# Fitting a nanobody to a bacterial MoaD/ThiS family protein

The surface this nanobody covers on its target, a bacterial MoaD/ThiS family protein, consists of a helix and the loops around it. It mixes charged side chains, hydrophobic patches and exposed backbone.

Target sequence: MKITVESLGLPTLSAVIGKRTEIALEAGTVADLVRHLTGRFGPKARQVLLDGDGNLDLTIQVMLNEEGFISRDELPRRLLKEGDHIRFMLLVGGG

Starting nanobody: QVQLQESGGGLVQAGGSLRLSCAASGRGFGDYNMGWFRQAPGKEREFVATISVSGYFKYYTDSVKGRFTISRDNAKNTVYLQMNSLKPDDTAVYYCAALKGLFGDFRSAKDYDYWGQGTQVTVSS

Computed backbone of the complex, before any changes:
């Protein structure tokens, strides 16, 4: 299946994977997609997306299609479908 | 916490096959992404393969691609490494490991918290 991946408000991530990239995978969760990205694009993708403990950086939000933001607990459970659109976005202003 | 024990190693001629098993006991096997590493005498422990919790993400070091297959059976709490077309350079102690954190660097041994004791694989020419 093909998954569209976008980087919004994350210029360091856009420099690594592009603003909009298509990722092909047979099946997987949103977490598996993150693993594909860090595996494919290497340490620079890890530095932008992850904290020092190997979790998604707290400043990054993940949005699936038009469903709003996916909670961190849902990342390893949310299955991807053909044509899904994943956006990585900078969390600004929380507070 | 998970405890890991490898089995299935042994002596095999070049071109042969072996299937390694990694039995997990304790809590939470289904929550861990898993990996296989190997260490030849006088060398550093090197990444071989990884499989995600879901089983859908798999990744292999280049030298074993097309020859080795990682799989998991969550009902049996077991991870497997099917090794085909074995070469003398595959001779090593093979270790099963459980990954620290959801997105730990699966190529880096430092990111794995739990390790088995290892099983010897020897490939003769």

Numbering is sequential along each chain, without an antibody scheme. All structures and outcomes here are computed predictions, with nothing measured at the bench.

At the start, the binder's CDR2 hydrogen-bonds through S52 and S54 to D32 on the target helix. In CDR3, F103 rests against target A31, V34, L50, N55 and L75. Each step makes replacements in the baseline, the best binder design so far.

## 1. N33P

Problem: N33 in CDR1 only grazes target R35. What does N33P do?

Solution: It ranks higher and becomes the baseline. P33 makes no lasting contact, but binder D31 gains a salt bridge to target R77, while V53 and K100 settle against target P76 and D53, respectively. Binder F57 and F103 lose some packing. Proline may act indirectly, by restricting the loop's shape.

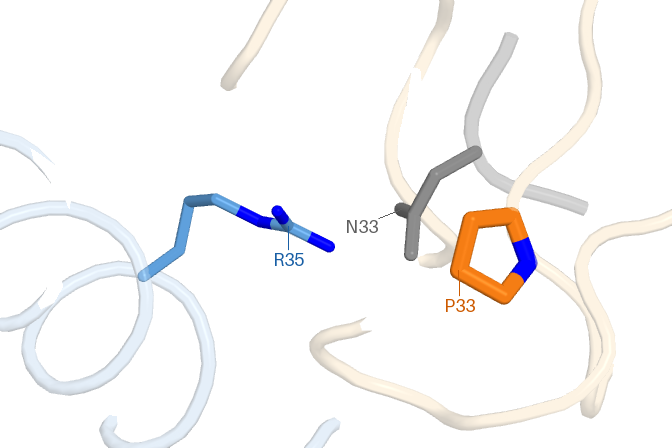
N33P beside target R35, with the old side chain gray, the new one orange and the target residue blue. Each close-up shows one of several predicted models, with close polar atoms joined by dashes; the text counts only contacts that most of the models share.

## 2. K100E

Problem: K100 in CDR3 forms a salt bridge with target D53. How does K100E fare?

Solution: It ranks far lower, with no reliable binding pose. Glutamate probably repels the aspartate that lysine attracts.

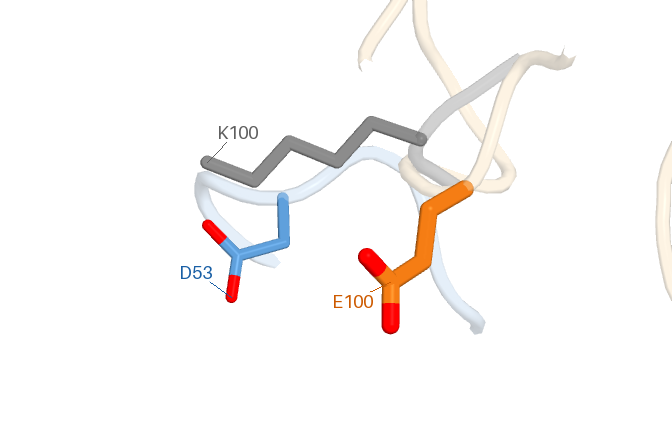
K100E overlaid on the baseline pose, near target D53.

## 3. Y56M and G101N

Problem: Y56 in CDR2 lies on target A27 and G28, and G101 in CDR3 shares a backbone hydrogen bond with target D53. What follows from Y56M with G101N?

Solution: The pair is predicted to be very harmful, leaving the binder's placement uncertain. Losing a flat ring or crowding CDR3 could be responsible.

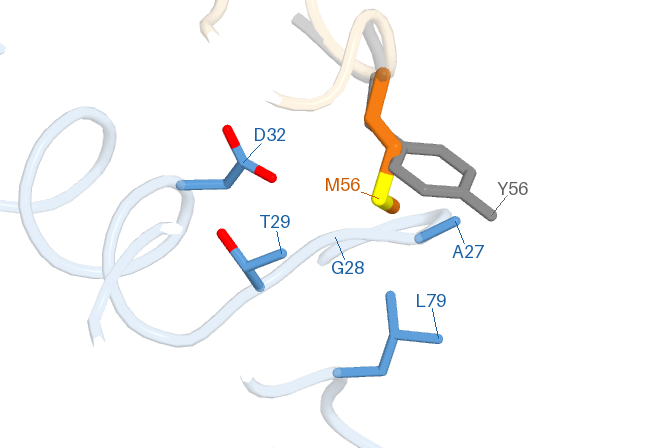
Y56M overlaid on the baseline pose, near target A27, G28 and L79.

## 4. V53R

Problem: V53 in CDR2 rests on P76 in a target loop. Where does V53R rank?

Solution: Far lower, and no dependable pose emerges. A long, charged side chain may fit poorly against this proline, with the target's positive R77 next door.

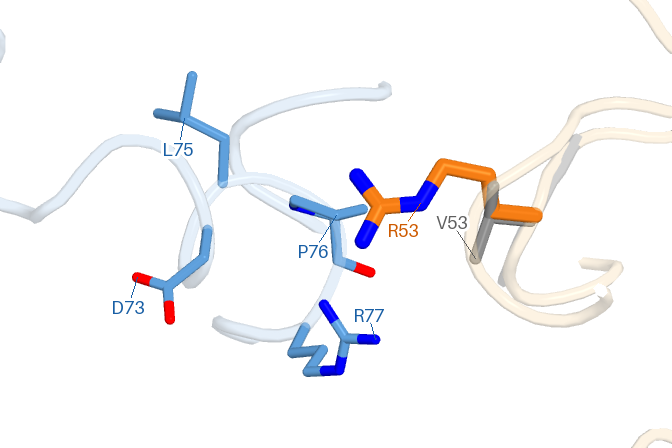
V53R overlaid on the baseline pose, near target D73, L75, P76 and R77.

## 5. G101A and G104A

Problem: In CDR3, the backbones of G101 and G104 hydrogen-bond to target D53 and R35, respectively. What happens when G101A and G104A add a methyl group to each?

Solution: The pair is predicted to be helpful, and both replacements carry forward. A101 and binder F103 gain packing against target G54, while A104 brushes target D53 and G54. The binder loses K100's salt bridge and L102's hydrogen bonds to target G54 and N55. A stiffer loop may outweigh those losses, though neither alanine can be credited alone.

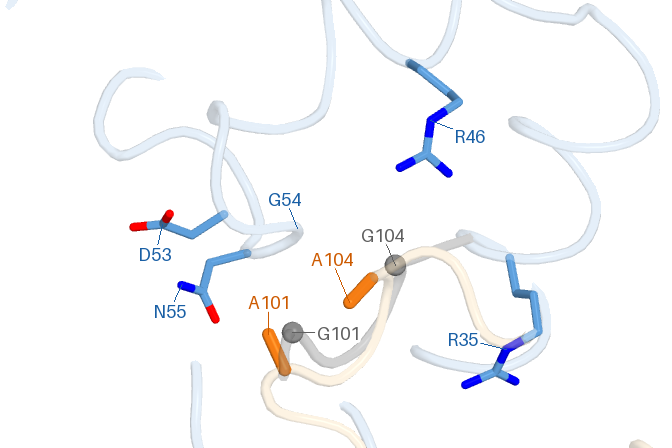
G101A and G104A among target R35, R46, D53, G54 and N55.

## 6. V53R

Problem: In the new baseline, V53 still touches target P76. What does V53R do in this setting?

Solution: The design ranks far lower and lacks a trustworthy pose. The mismatch seems local to position 53, since it persists with the altered CDR3.

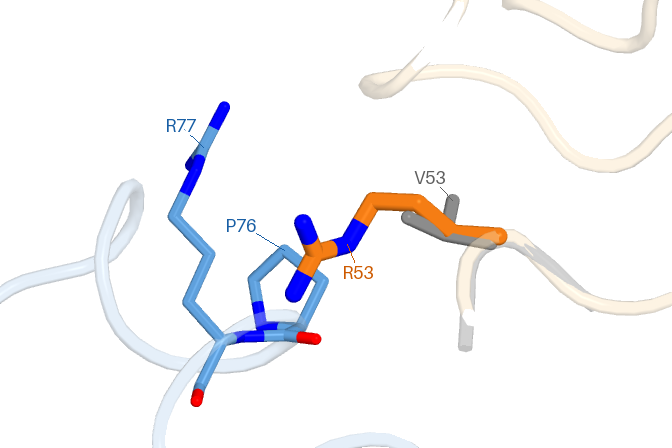
V53R overlaid on the baseline pose, beside target P76 and R77.

## 7. V53Q and F103P

Problem: V53 meets target P76, while F103 nestles among target A31, V34, R35, L50, G54 and N55. How do V53Q and F103P compare?

Solution: Together they are predicted to be very harmful, and the pose is unresolved. Proline removes both the aromatic ring and a backbone hydrogen-bond donor, a plausible cause, though the polar glutamine may contribute.

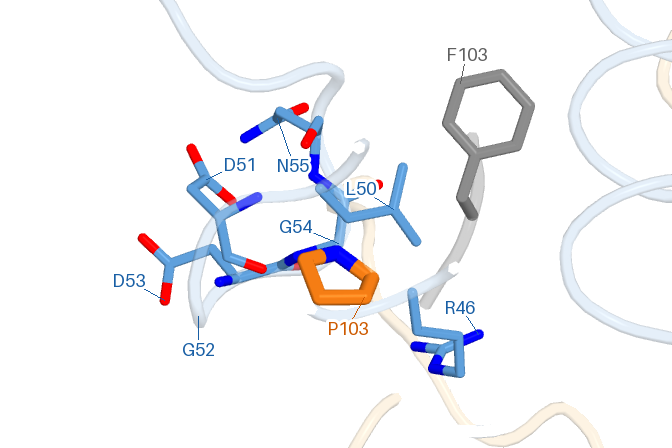
F103P overlaid on the baseline pose, near target R46, L50, G54 and N55.

## 8. A101Y and L102W

Problem: A101 touches target G54, and its neighbor L102 lies against target P76 while bonding through its backbone to target R35. What comes of A101Y with L102W?

Solution: This variant ranks far lower and cannot be placed with confidence. Two large rings may exceed the room available.

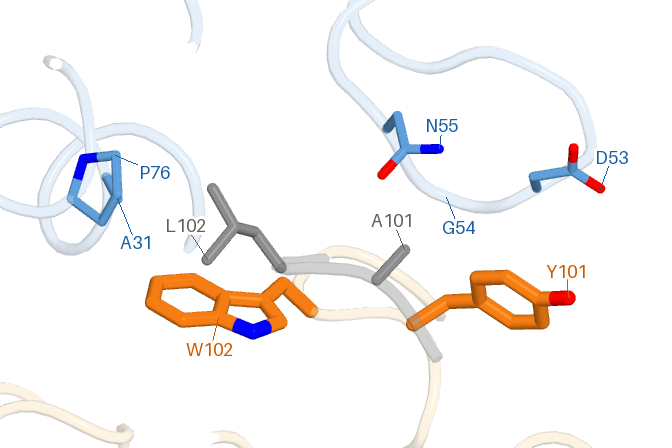
A101Y and L102W with target A31, D53, G54, N55 and P76.

## 9. V53R and F106Y

Problem: V53 contacts target P76, whereas F106 in CDR3 has no regular partner. What is the effect of V53R plus F106Y?

Solution: It is predicted to be very harmful, with no clear pose. V53R alone does the same, so this step says little about the tyrosine.

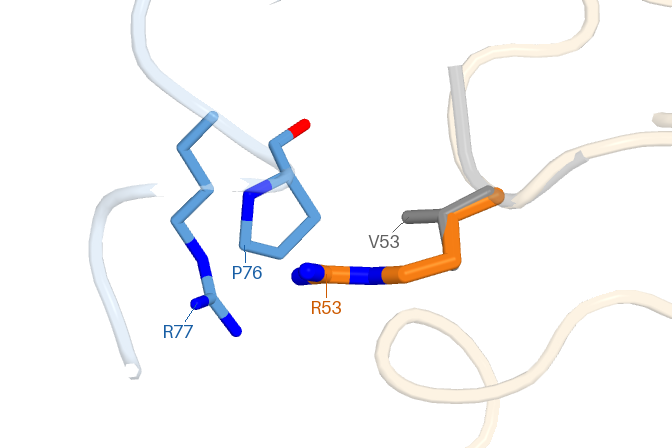
V53R overlaid on the baseline pose, with target P76 and R77.

## 10. V53I and K100G

Problem: V53 leans on target P76, and K100 on target D53. How does V53I with K100G rank?

Solution: It ranks far lower, and the pose shifts. I53 still reaches target P76, but G100 has no stable contact. Losing lysine is the likelier cause, although the replacements are not tested separately.

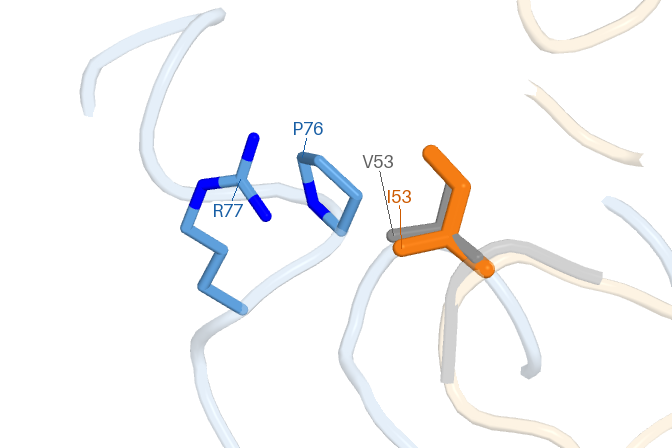
V53I beside target P76 and R77.

## 11. S54L and A104N

Problem: S54 hydrogen-bonds to target D32, and A104 skims target D53 and G54. What do S54L and A104N bring?

Solution: They are predicted to be very harmful. L54 touches target T29 and R77 instead, N104 makes only glancing contacts, and binder K100 leaves target D53. Leucine's inability to hydrogen-bond with aspartate may be part of the cost.

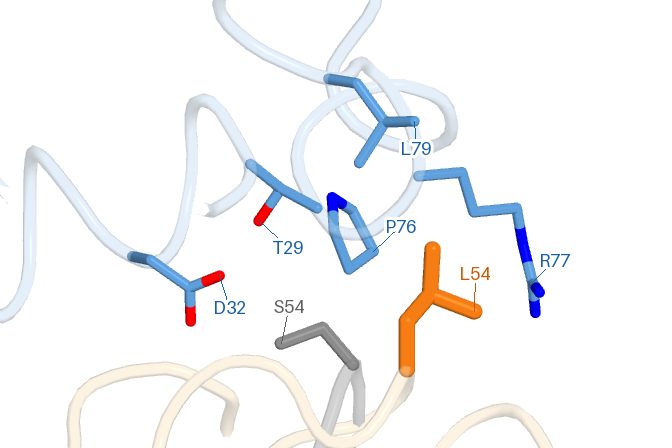
S54L among target T29, D32, P76, R77 and L79.

## 12. S52P and F103Y

Problem: S52 now lightly touches target D32 and R35, while F103 sits between the target's helix and its L50 loop. What about S52P with F103Y?

Solution: The pair ranks far lower, without a credible pose. Proline could distort CDR2, or tyrosine could push a hydroxyl into hydrophobic surroundings.

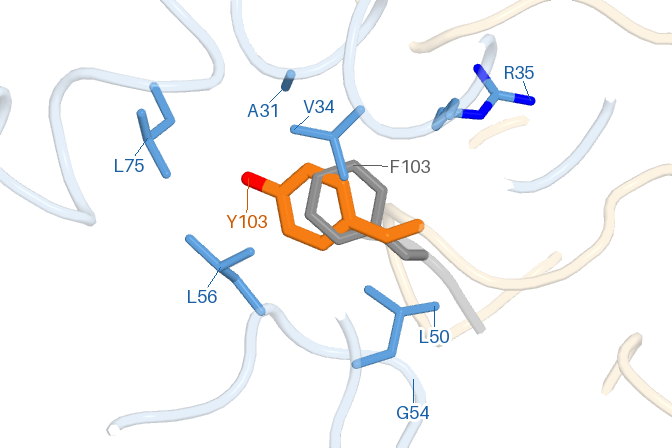
F103Y among target A31, V34, R35, L50 and L75.

## 13. F57Y and A101S

Problem: F57 in CDR2 rests on target R35, and A101 on target G54. What happens when F57Y and A101S add a hydroxyl to each?

Solution: The design ranks higher and is the new baseline. Y57 hydrogen-bonds to the backbone of target A27 and lies against target A27 and D32. S101 hydrogen-bonds to the backbone of target D53 and G54. Target R35 gains a bond to binder A104's backbone and contact with binder F106. Both hydroxyls plausibly help by pairing with exposed backbone.

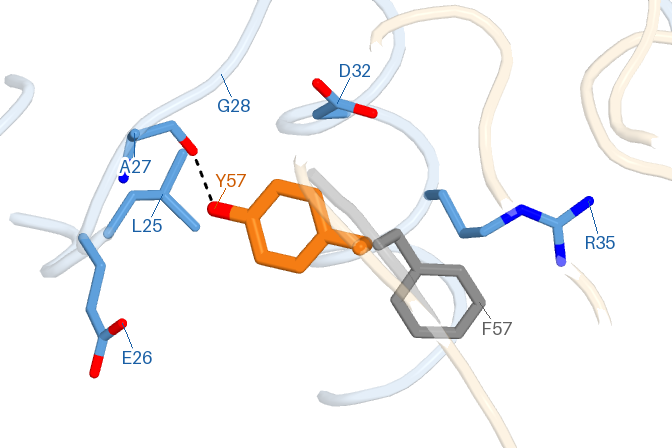
F57Y near target A27, G28, D32 and R35.

## 14. Y57L and S101G

Problem: Y57 bonds to the target backbone at A27, and S101 at D53 and G54. Where do Y57L and S101G leave the design?

Solution: Far lower in rank. L57 contacts target D32 and R35, and G101 merely brushes the target's D53 loop. Binder L102 regains a hydrogen bond to target N55, apparently too little to offset those lost.

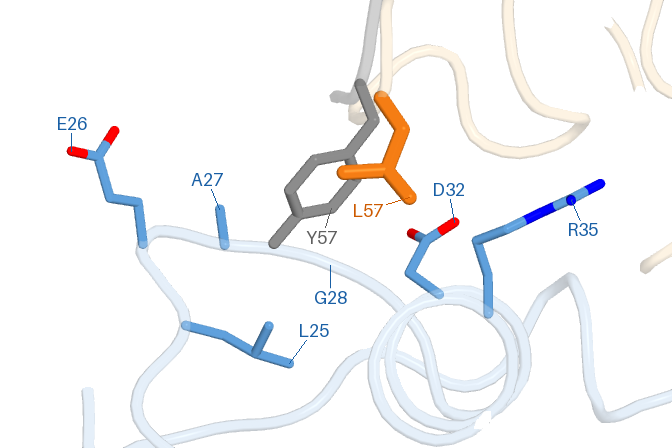
Y57L near target A27, G28, D32 and R35.

## 15. S101A

Problem: S101 both touches and hydrogen-bonds to the target's D53 loop. What does S101A do alone?

Solution: It is predicted to be very harmful, and the pose becomes uncertain, suggesting that the hydroxyl matters here. Alanine serves in the step 5 baseline, alongside F57, so the effect seems to depend on context in a way the contacts do not explain.

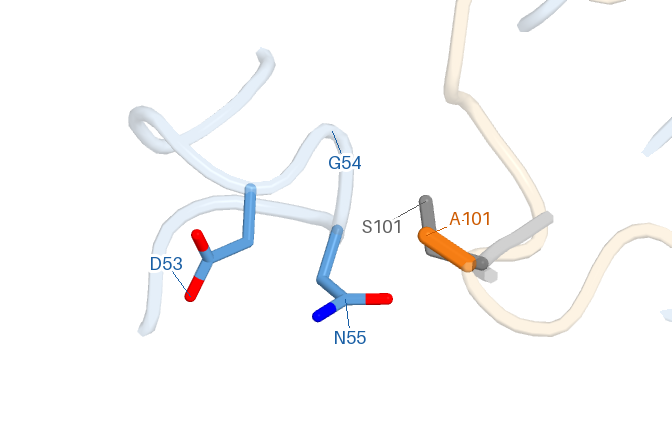
S101A beside target D53, G54 and N55.

## 16. G28T and A104G

Problem: The binder's G28, in CDR1, has no consistent contact, and A104's backbone bonds to target R35. How do G28T and A104G fare?

Solution: They rank lower. T28 finds no steady partner and G104 keeps the bond, but binder F106 loses contact with target R35. Glycine may loosen CDR3, though an effect of threonine cannot be excluded.

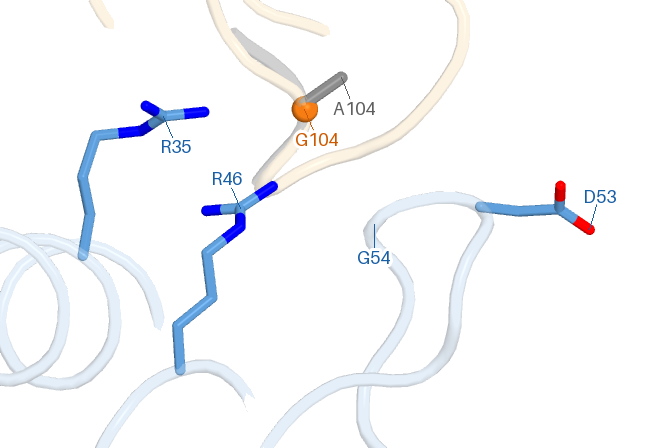
A104G with target R35, R46, D53 and G54.

## 17. S52R and Y56N

Problem: S52 just reaches target D32, and Y56 covers target A27, G28 and L79. What results from S52R with Y56N?

Solution: The combination is predicted to be very harmful and yields no reliable placement. Arginine may be too bulky despite the nearby acid, and asparagine probably covers less surface than the ring.

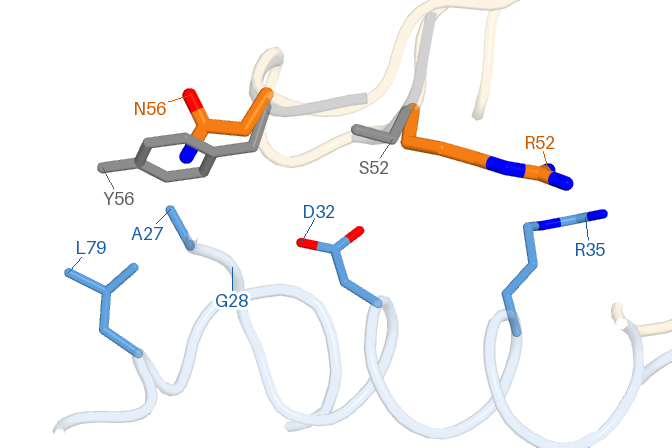
S52R and Y56N overlaid on the baseline pose, near target A27, G28, D32, R35 and L79.

## 18. Y57F and K100E

Problem: Y57 hydrogen-bonds to target A27, and K100 lies against target D53 without a salt bridge. How does Y57F with K100E compare?

Solution: It ranks far lower, with its pose in doubt. Charge repulsion would fit step 2, and losing the tyrosine hydroxyl may add to it.

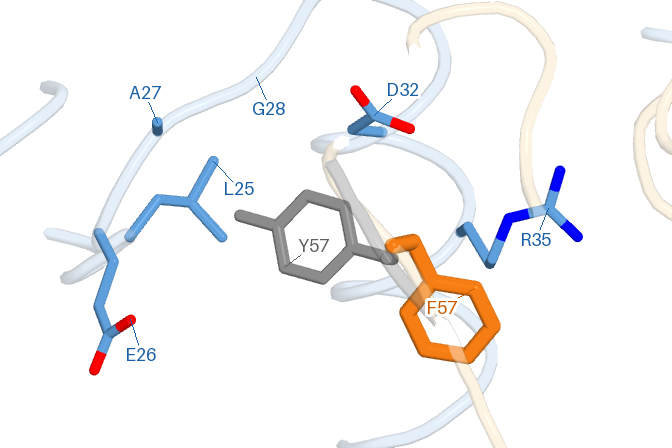
Y57F overlaid on the baseline pose, near target A27, G28, D32 and R35.

## What the target favors

The best design comes from step 13. It carries N33P, F57Y, G101S and G104A relative to the start, and ranks far higher.

Final nanobody: QVQLQESGGGLVQAGGSLRLSCAASGRGFGDYPMGWFRQAPGKEREFVATISVSGYYKYYTDSVKGRFTISRDNAKNTVYLQMNSLKPDDTAVYYCAALKSLFADFRSAKDYDYWGQGTQVTVSS

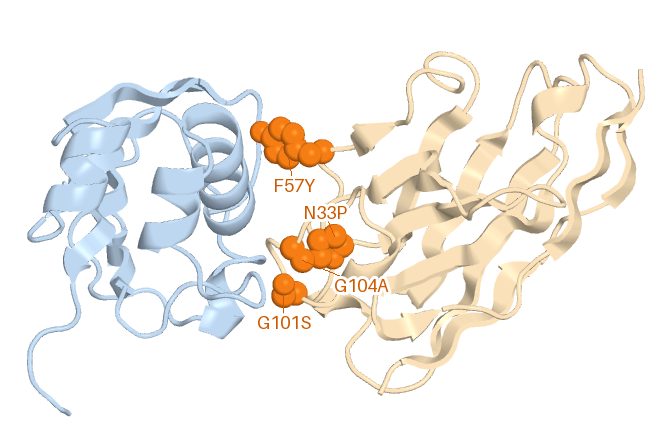
The final complex, with the target pale blue, the binder pale orange and side chains that differ from the start as orange spheres.

In the binder's CDR3, the predictions favor F103 in the hydrophobic patch around target A31, V34 and L50, with L102 against target P76. They also favor lysine at 100 and a small hydroxyl side chain at 101 facing the target's D53 loop, while A104 and F106 engage target R35.

In CDR2, they favor compact, hydrophobic V53 on target P76, S54 bonding to target D32, and tyrosines at 56 and 57 along the target's A27 loop. In CDR1, D31 pairs with target R77, and P33 appears to help through shape.

The predictions argue most directly against glutamate at binder position 100, arginine at 53 and removing the hydroxyl at 101. Bulky residues at 101 and 102, and replacements of S52, S54, Y56 or F103, also look unfavorable, though that evidence comes only from paired changes.